User: The target is ribonuclease P protein component 2 from Methanocorpusculaceae: MRPLPPTLRMNRRYILIEVMTDAQAPSQKELYQACASAVRDLFGDTGAAEIRPAVVWSDETYAVVRCSRGTEKKLTAALACVIKAGNLPANTVRFRTVKTSGTIRGAKAGIPCRDSPEGKSI

The starting binder is a nanobody: EVQLLESGGGLVQAGDSLRLSCAASGRTSYLKSMGWFRQAPGKEREFVAAIYRFSGVTYYADSVKGRFTISRDNAKNTVYLQMNSLKPEDTAIYYCAAGTKSRSVNVDPESNYKYWGQGTQVTVSS

Predicted starting complex, target first:
Amino acid sequence: MRPLPPTLRMNRRYILIEVMTDAQAPSQKELYQACASAVRDLFGDTGAAEIRPAVVWSDETYAVVRCSRGTEKKLTAALACVIKAGNLPANTVRFRTVKTSGTIRGAKAGIPCRDSPEGKSI
Amino acid sequence: EVQLLESGGGLVQAGDSLRLSCAASGRTSYLKSMGWFRQAPGKEREFVAAIYRFSGVTYYADSVKGRFTISRDNAKNTVYLQMNSLKPEDTAIYYCAAGTKSRSVNVDPESNYKYWGQGTQVTVSS
């Protein structure tokens, strides 16, 4: 994988979401499929190409979703529309946006204090 | 971590009502459920009631169904146990418990709960 130029690395934004469900949280792939579906449903294939959503990290409660710079509001709107992810019944899962950042670490700073290596206390 | 603080225990007469509260603080966004267990002298701790954070689905032990109601206040991260028609056999230390395990069909309710309060005494006299 080749490194990105500095200006291209600043072309991405990261949104921390809370995955709200009583069930086991969907996998990272399943979260991506839900996000991509919602983006496509709300903004079409053109919007999906503009936003370029990806789930770059997740745990049992949170996920970080990447988008193109300037598309944060569109991605937030699409995330708010998600009611189904993975094999969970509709309306048993919701996403709550927590924090937006230019880096994955900056987005993860929105997670309450943690003891684990991935979420070590700051 | 998560800290649980119970309140509302006391001495009451048979037939009375009592309301227990349990406030959760700390890293509560990872909790899936909160509930109540109780332990009478000389007996094993037993499940009483639980409520799931997102759906609000509740479960009760058979011995308390129809008399006890578990509820929650999401803004305060607090659960309540309303205990009506109390009987002497309800006398116990009541423990608040909280867990991170998803709602599933299984089955060992005590092992589902990672965090525990210190307990509050409920005594029901004849």

Where do they meet?

Expert: The binder's CDR2 and CDR3 gather around the target loop carrying Asp22, beside strand residues Glu18 and Met20. CDR1 lies against target Asp59 through Tyr62 and reaches toward Arg114. Numbering is sequential along each chain, with no antibody scheme. All structures and outcomes here are computed predictions, untested by experiment.

User: The first step makes two CDR2 swaps, Tyr52Phe and Phe54Tyr. Tyr52 rests on target Asp22, and Phe54 on Met20, Thr21 and Thr92 through Arg94. Is predicted binding better, or not?

Expert: Better, yes, and both swaps carry forward. The pose shifts: Phe52 stays on Asp22, while Tyr54 leaves Thr92 through Arg94 and hydrogen-bonds to target Glu18. That bond may help, but neither swap is tried alone.

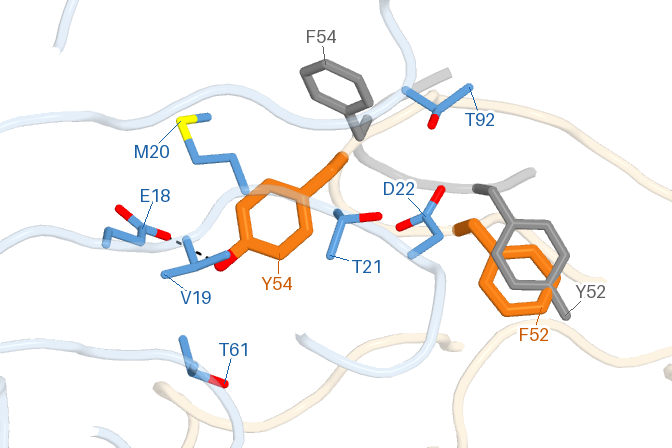
Phe54Tyr and Tyr52Phe near target Glu18, Met20 and Asp22, with old side chains gray, new ones orange and target residues blue. These views use one predicted model apiece and draw its polar contacts as dashes; the discussion ignores those that don't recur across predictions.

User: CDR1's Ser29 touches target Tyr62 and Pro112. Does Ser29Thr outperform the best design so far?

Expert: No, they are predicted to perform alike, so serine stays. Threonine hydrogen-bonds to Tyr62 but loses Pro112, perhaps an even trade.

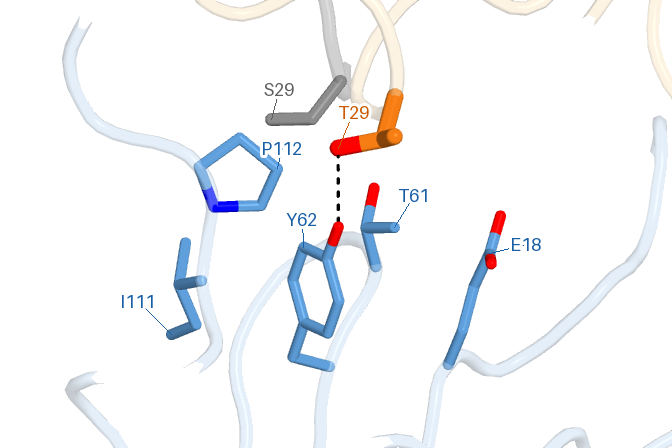
Ser29Thr beside target Tyr62 and Pro112.

User: CDR1's Tyr30 hydrogen-bonds to target Asp59 and lies along Asp59 through Tyr62. What happens with Tyr30His?

Expert: Predicted binding gets much weaker. Histidine makes only a hydrogen bond to target Thr61. The smaller ring probably cannot both cover this patch and reach Asp59.

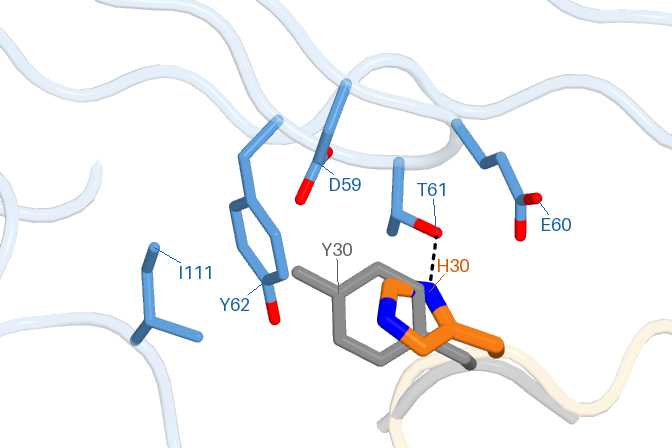
Tyr30His among target Asp59, Thr61 and Tyr62.

User: CDR1's Gly26 grazes target Arg114, and CDR3's Arg103 sits against Asp22, bonded backbone to backbone. Do Gly26Gln and Arg103Lys bring stronger binding?

Expert: No, predicted binding weakens sharply. The variant has no reliable placement on the target, so its contacts cannot show which swap is responsible.

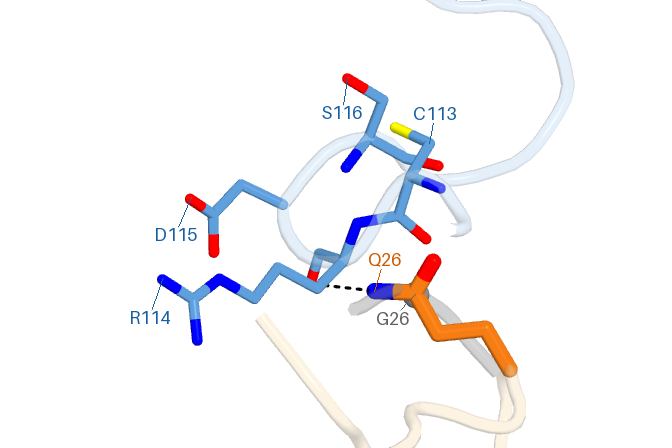
Gly26Gln near target Cys113, Arg114 and Asp115.

User: CDR3's Ser102 touches target Ala23. Is binding better after Ser102Pro?

Expert: It is predicted to be better, and proline is kept. It touches both Ala23 and Gln24 on the target. Its ring may also stiffen the loop next to Arg103, whose backbone holds Asp22.

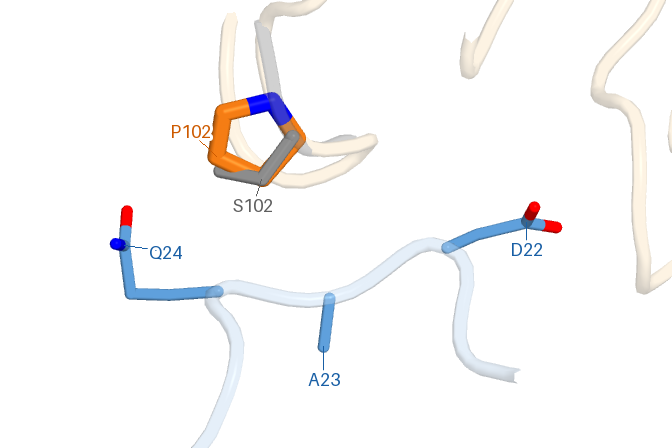
Ser102Pro beside target Ala23 and Gln24.

User: Ser29 now hydrogen-bonds to target Tyr62 and still touches Pro112. With Pro102 in place, does Ser29Thr outperform the best design so far?

Expert: No, the predictions are about level, and serine remains. Threonine keeps the Tyr62 bond and gives up Pro112. Either small hydroxyl side chain seems to serve.

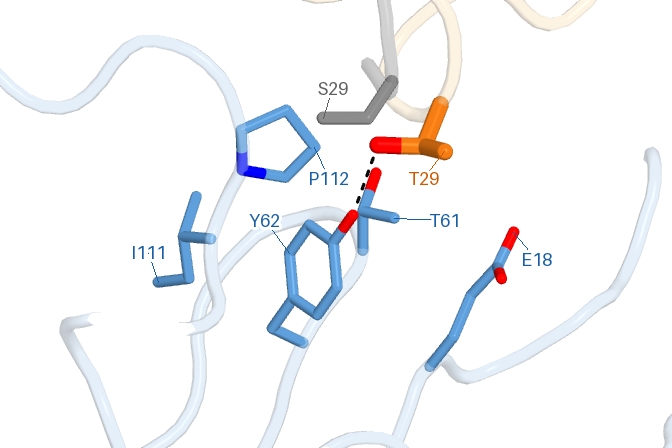
Ser29Thr near target Glu18, Tyr62 and Pro112.

User: Tyr30 bonds to target Asp59 and covers Thr61 and Tyr62, while Phe52 rests on Asp22. What happens with Tyr30Gln and Phe52Asn?

Expert: Modelled binding gets far weaker, and the pose becomes uncertain. Losing two aromatic rings plausibly removes too much contact surface, though their shares cannot be separated.

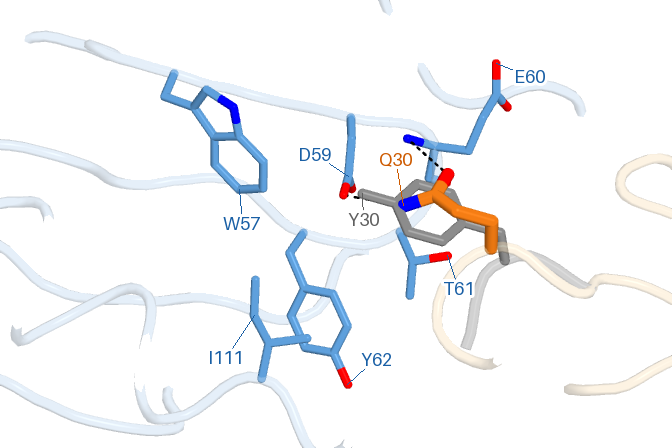
Tyr30Gln near target Asp59, Thr61 and Tyr62.

User: CDR1's Arg27 only brushes target Cys113, Arg114 and Asp115. Does Arg27Lys bring stronger binding?

Expert: No, predicted binding roughly matches the best design so far, which keeps arginine. Lysine just skims Cys113. It preserves the charge, and there was probably little contact to lose.

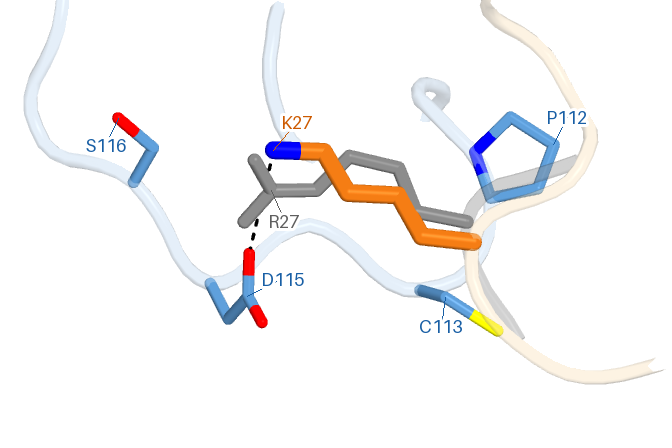
Arg27Lys near target Cys113 and Asp115.

User: CDR2's Arg53 forms a salt bridge with target Glu18. Is binding better after Arg53Tyr, or not?

Expert: Not. It's predicted to be worse. Tyrosine only grazes target Asp22, and binder residues Lys32 and Tyr54 lose some contact with that aspartate. Removing the positive partner for Glu18 is a likely cause.

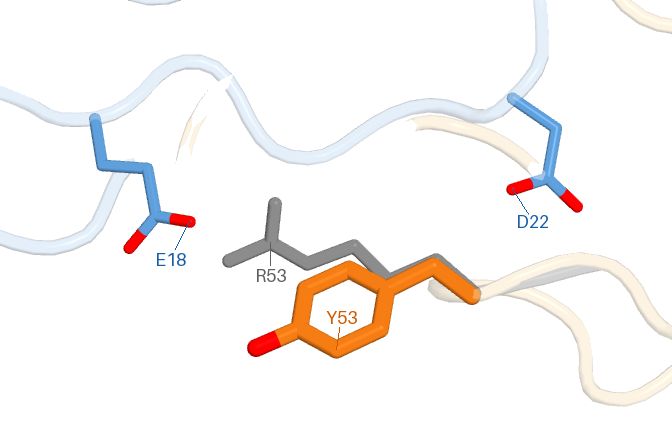
Arg53Tyr near target Glu18 and Asp22.

User: Back to Gly26, at the edge of target Arg114. Does Gly26Glu outperform the best design so far?

Expert: No, it underperforms badly in the prediction. Glutamate finds no lasting partner, and the pose shifts. Binder Tyr30 loses its bond to Asp59, and binder Arg27 approaches the like-charged target Arg96. Glycine may allow a CDR1 shape that larger residues disturb, which would also fit the variant with Gln26.

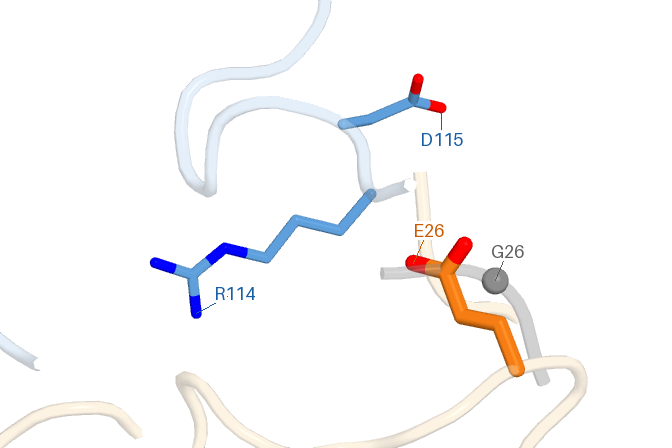
Gly26Glu near target Arg114 and Asp115, with the old binder laid onto the new pose.

User: Ser29 bonds to target Tyr62, Tyr54 bonds to Glu18, and Pro102 touches Ala23 and Gln24. What happens with Ser29Tyr, Tyr54His and Pro102Val?

Expert: Expected binding drops steeply, with no dependable pose. All three CDRs change at once, so no single swap can be blamed.

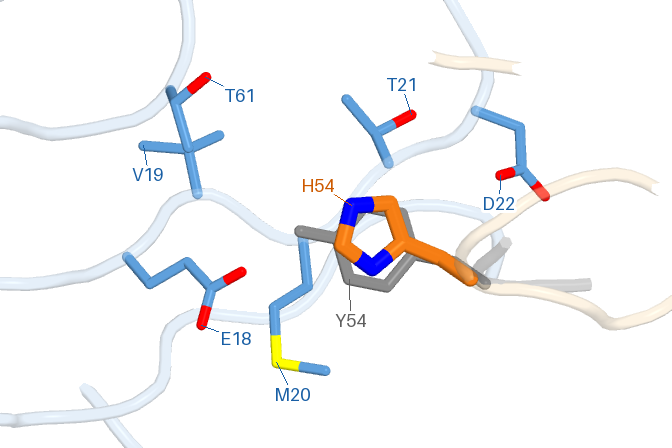
Tyr54His near target Glu18, Met20 and Asp22.

User: CDR1's Lys32 hydrogen-bonds to the backbone of target Thr21 and Ala23, while Arg53 and Tyr54 engage Glu18. Do Lys32Phe, Arg53His and Tyr54Ala bring stronger binding?

Expert: No, predicted binding weakens greatly, and the binder's position is unclear. Phenylalanine cannot donate lysine's hydrogen bonds, histidine is mostly uncharged, and alanine lacks a ring. Any of these losses could matter.

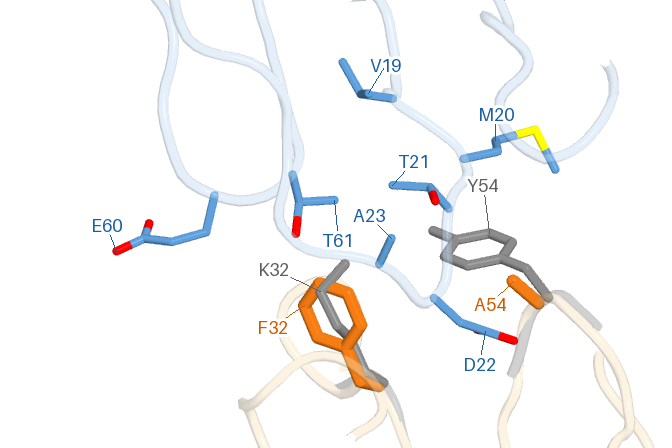
Tyr54Ala and Lys32Phe near target Met20 through Ala23, with the variant laid onto the earlier design's pose.

User: Ser29 has its bond to target Tyr62 and its contact with Pro112. Is binding better after Ser29Arg?

Expert: No, the prediction is worse. Arginine touches both residues but drops the hydrogen bond. A short hydroxyl side chain seems better placed to make it.

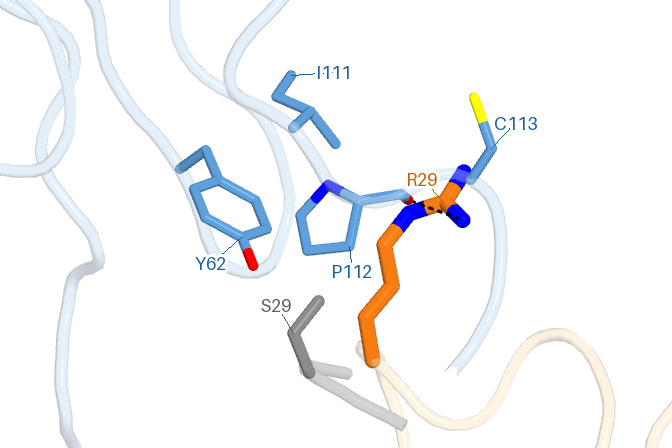
Ser29Arg beside target Tyr62 and Pro112.

User: Tyr30 bonds to target Asp59, Tyr54 to Glu18, and CDR2's Ser55 to Asp22 through both backbone and side chain. Does a variant with Tyr30Leu, Tyr54Arg and Ser55Lys outperform the best design so far?

Expert: No, it is predicted to fall far short, without a trustworthy pose. Positive charges near acidic residues apparently cannot make up for two lost rings and a hydroxyl, though the individual effects are unresolved.

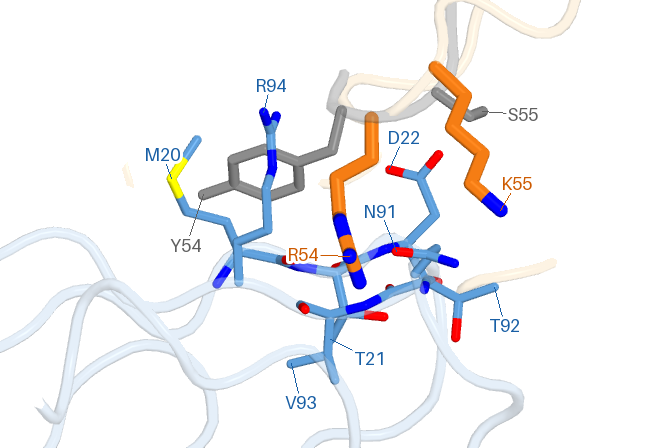
Tyr54Arg and Ser55Lys near target Met20, Asp22 and Arg94, with the variant laid onto the earlier design's pose.

User: What happens if Ser55Asp alone changes that partner of target Asp22?

Expert: Nothing really; predicted binding is roughly unchanged, and serine stays. Aspartate loses the side-chain bond and puts like charges close together, yet keeps the backbone bond and rests against Asp22. Perhaps the backbone bond matters most here.

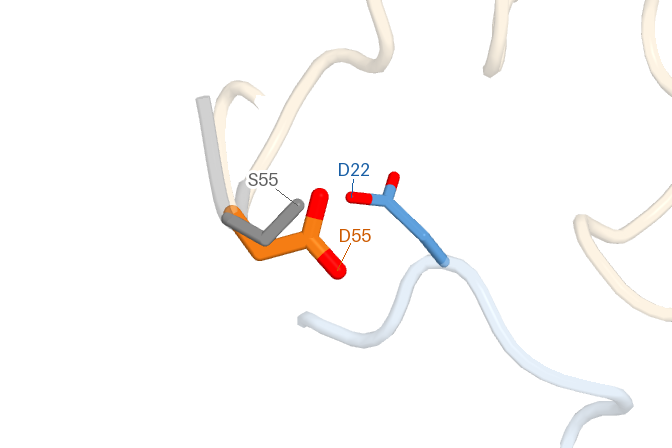
Ser55Asp beside target Asp22.

User: Ser29 bonds to target Tyr62, Phe52 rests on Asp22, and Tyr54 bonds to Glu18. Do Ser29Thr, Phe52Tyr and Tyr54Phe bring stronger binding?

Expert: Yes, stronger binding is predicted, and all three carry forward. The pose shifts. Thr29 keeps the Tyr62 bond and touches Glu18, Tyr52 stays on Asp22, and Phe54 again lies against target Met20, Thr21 and Thr92 through Arg94. Binder Arg103 gains a salt bridge with Asp22.

This undoes the first step, and Ser29Thr alone was neutral twice. The benefit may therefore depend on the combination, now including Pro102.

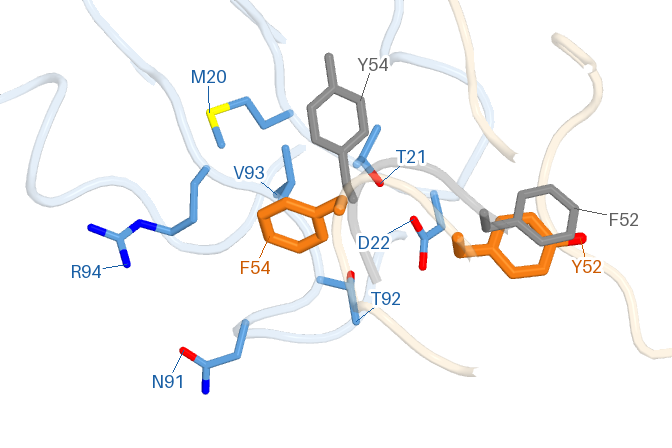
Tyr54Phe and Phe52Tyr near target Met20, Asp22 and Thr92 through Arg94.

User: Tyr30 now touches target Ile111 as well as Asp59, Thr61 and Tyr62, and Arg103 has that salt bridge. Is binding better after Tyr30Arg and Arg103Lys?

Expert: No, it's predicted to be far worse. Arg30 forms a salt bridge with target Glu60 but abandons tyrosine's contacts. Lys103 keeps the backbone bond to Asp22 without the salt bridge, and binder Thr29 loses contact surface. Both swaps may contribute.

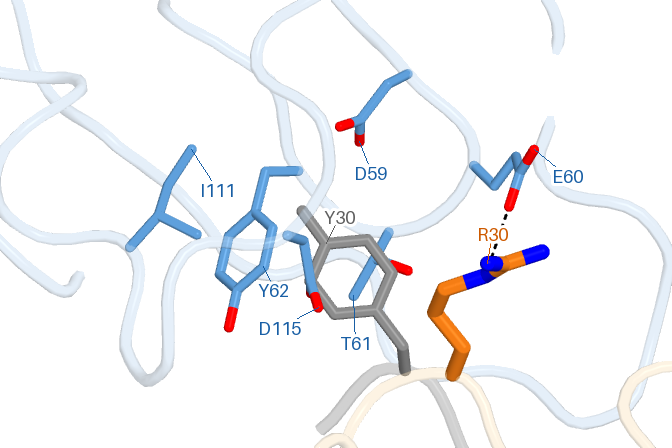
Tyr30Arg near target Asp59, Glu60 and Tyr62.

User: Does Tyr30Leu alone, replacing the ring that bonds to target Asp59 and covers that patch, outperform the best design so far?

Expert: No, it underperforms by a wide predicted margin. Leucine merely brushes target Glu60 and Thr61. Hydrophobicity alone seems insufficient without tyrosine's reach, flat ring and hydroxyl.

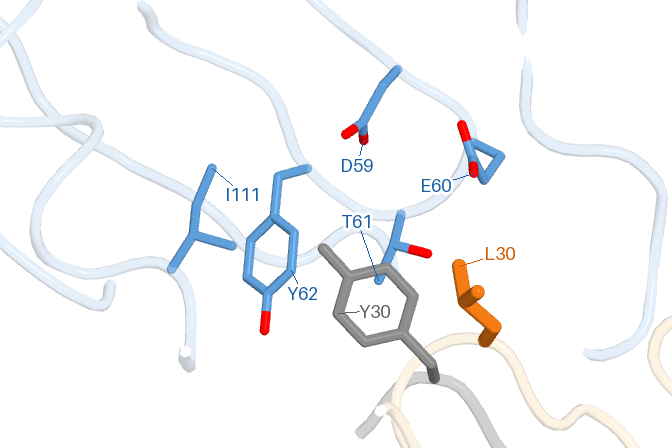
Tyr30Leu among target Asp59, Glu60 and Thr61.

User: Which design is best overall?

Expert: The one from the step combining Ser29Thr, Phe52Tyr and Tyr54Phe: EVQLLESGGGLVQAGDSLRLSCAASGRTTYLKSMGWFRQAPGKEREFVAAIYRFSGVTYYADSVKGRFTISRDNAKNTVYLQMNSLKPEDTAIYYCAAGTKPRSVNVDPESNYKYWGQGTQVTVSS

It differs from the start only by Ser29Thr and Ser102Pro, yet its predicted binding is far better, with a confidently modelled interface.

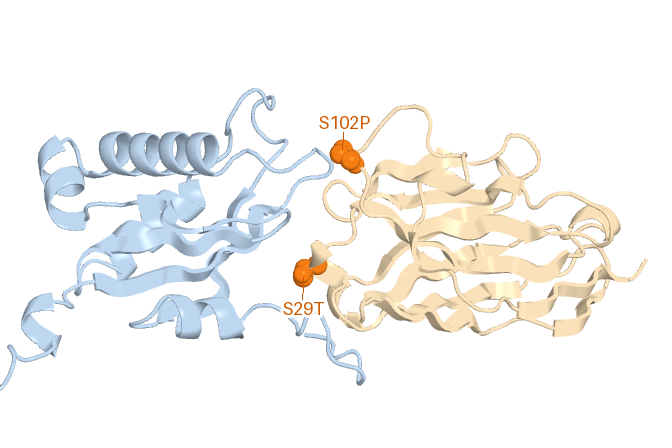
The whole final complex, with the target pale blue, the binder pale orange and side chains that differ from the start as orange spheres.

User: What does this target want from a binder?

Expert: The predictions favor surrounding target Asp22 and its loop. Binder positions 54, 55 and 103 hold it through backbone hydrogen bonds, Arg103 adds a salt bridge, and Lys32 bonds to the neighboring backbone. They favor proline at 102 and aromatic rings at 52 and 54, with Phe54 against target Met20 and Thr92 through Arg94 in the best design.

In CDR1, they favor tyrosine at 30, bonding to target Asp59 while covering Thr61 and Tyr62, and serine or threonine at 29 to bond with Tyr62. Arginine beats tyrosine at 53, although its Glu18 salt bridge is absent from the final model. Lysine at 27 and aspartate at 55 appear tolerated.

Above all, they argue against replacing Tyr30, since every variant that does so fares far worse. They also disfavor giving up Gly26 or putting arginine at 29. Lysine at 103 is suspect, but appears only alongside other swaps.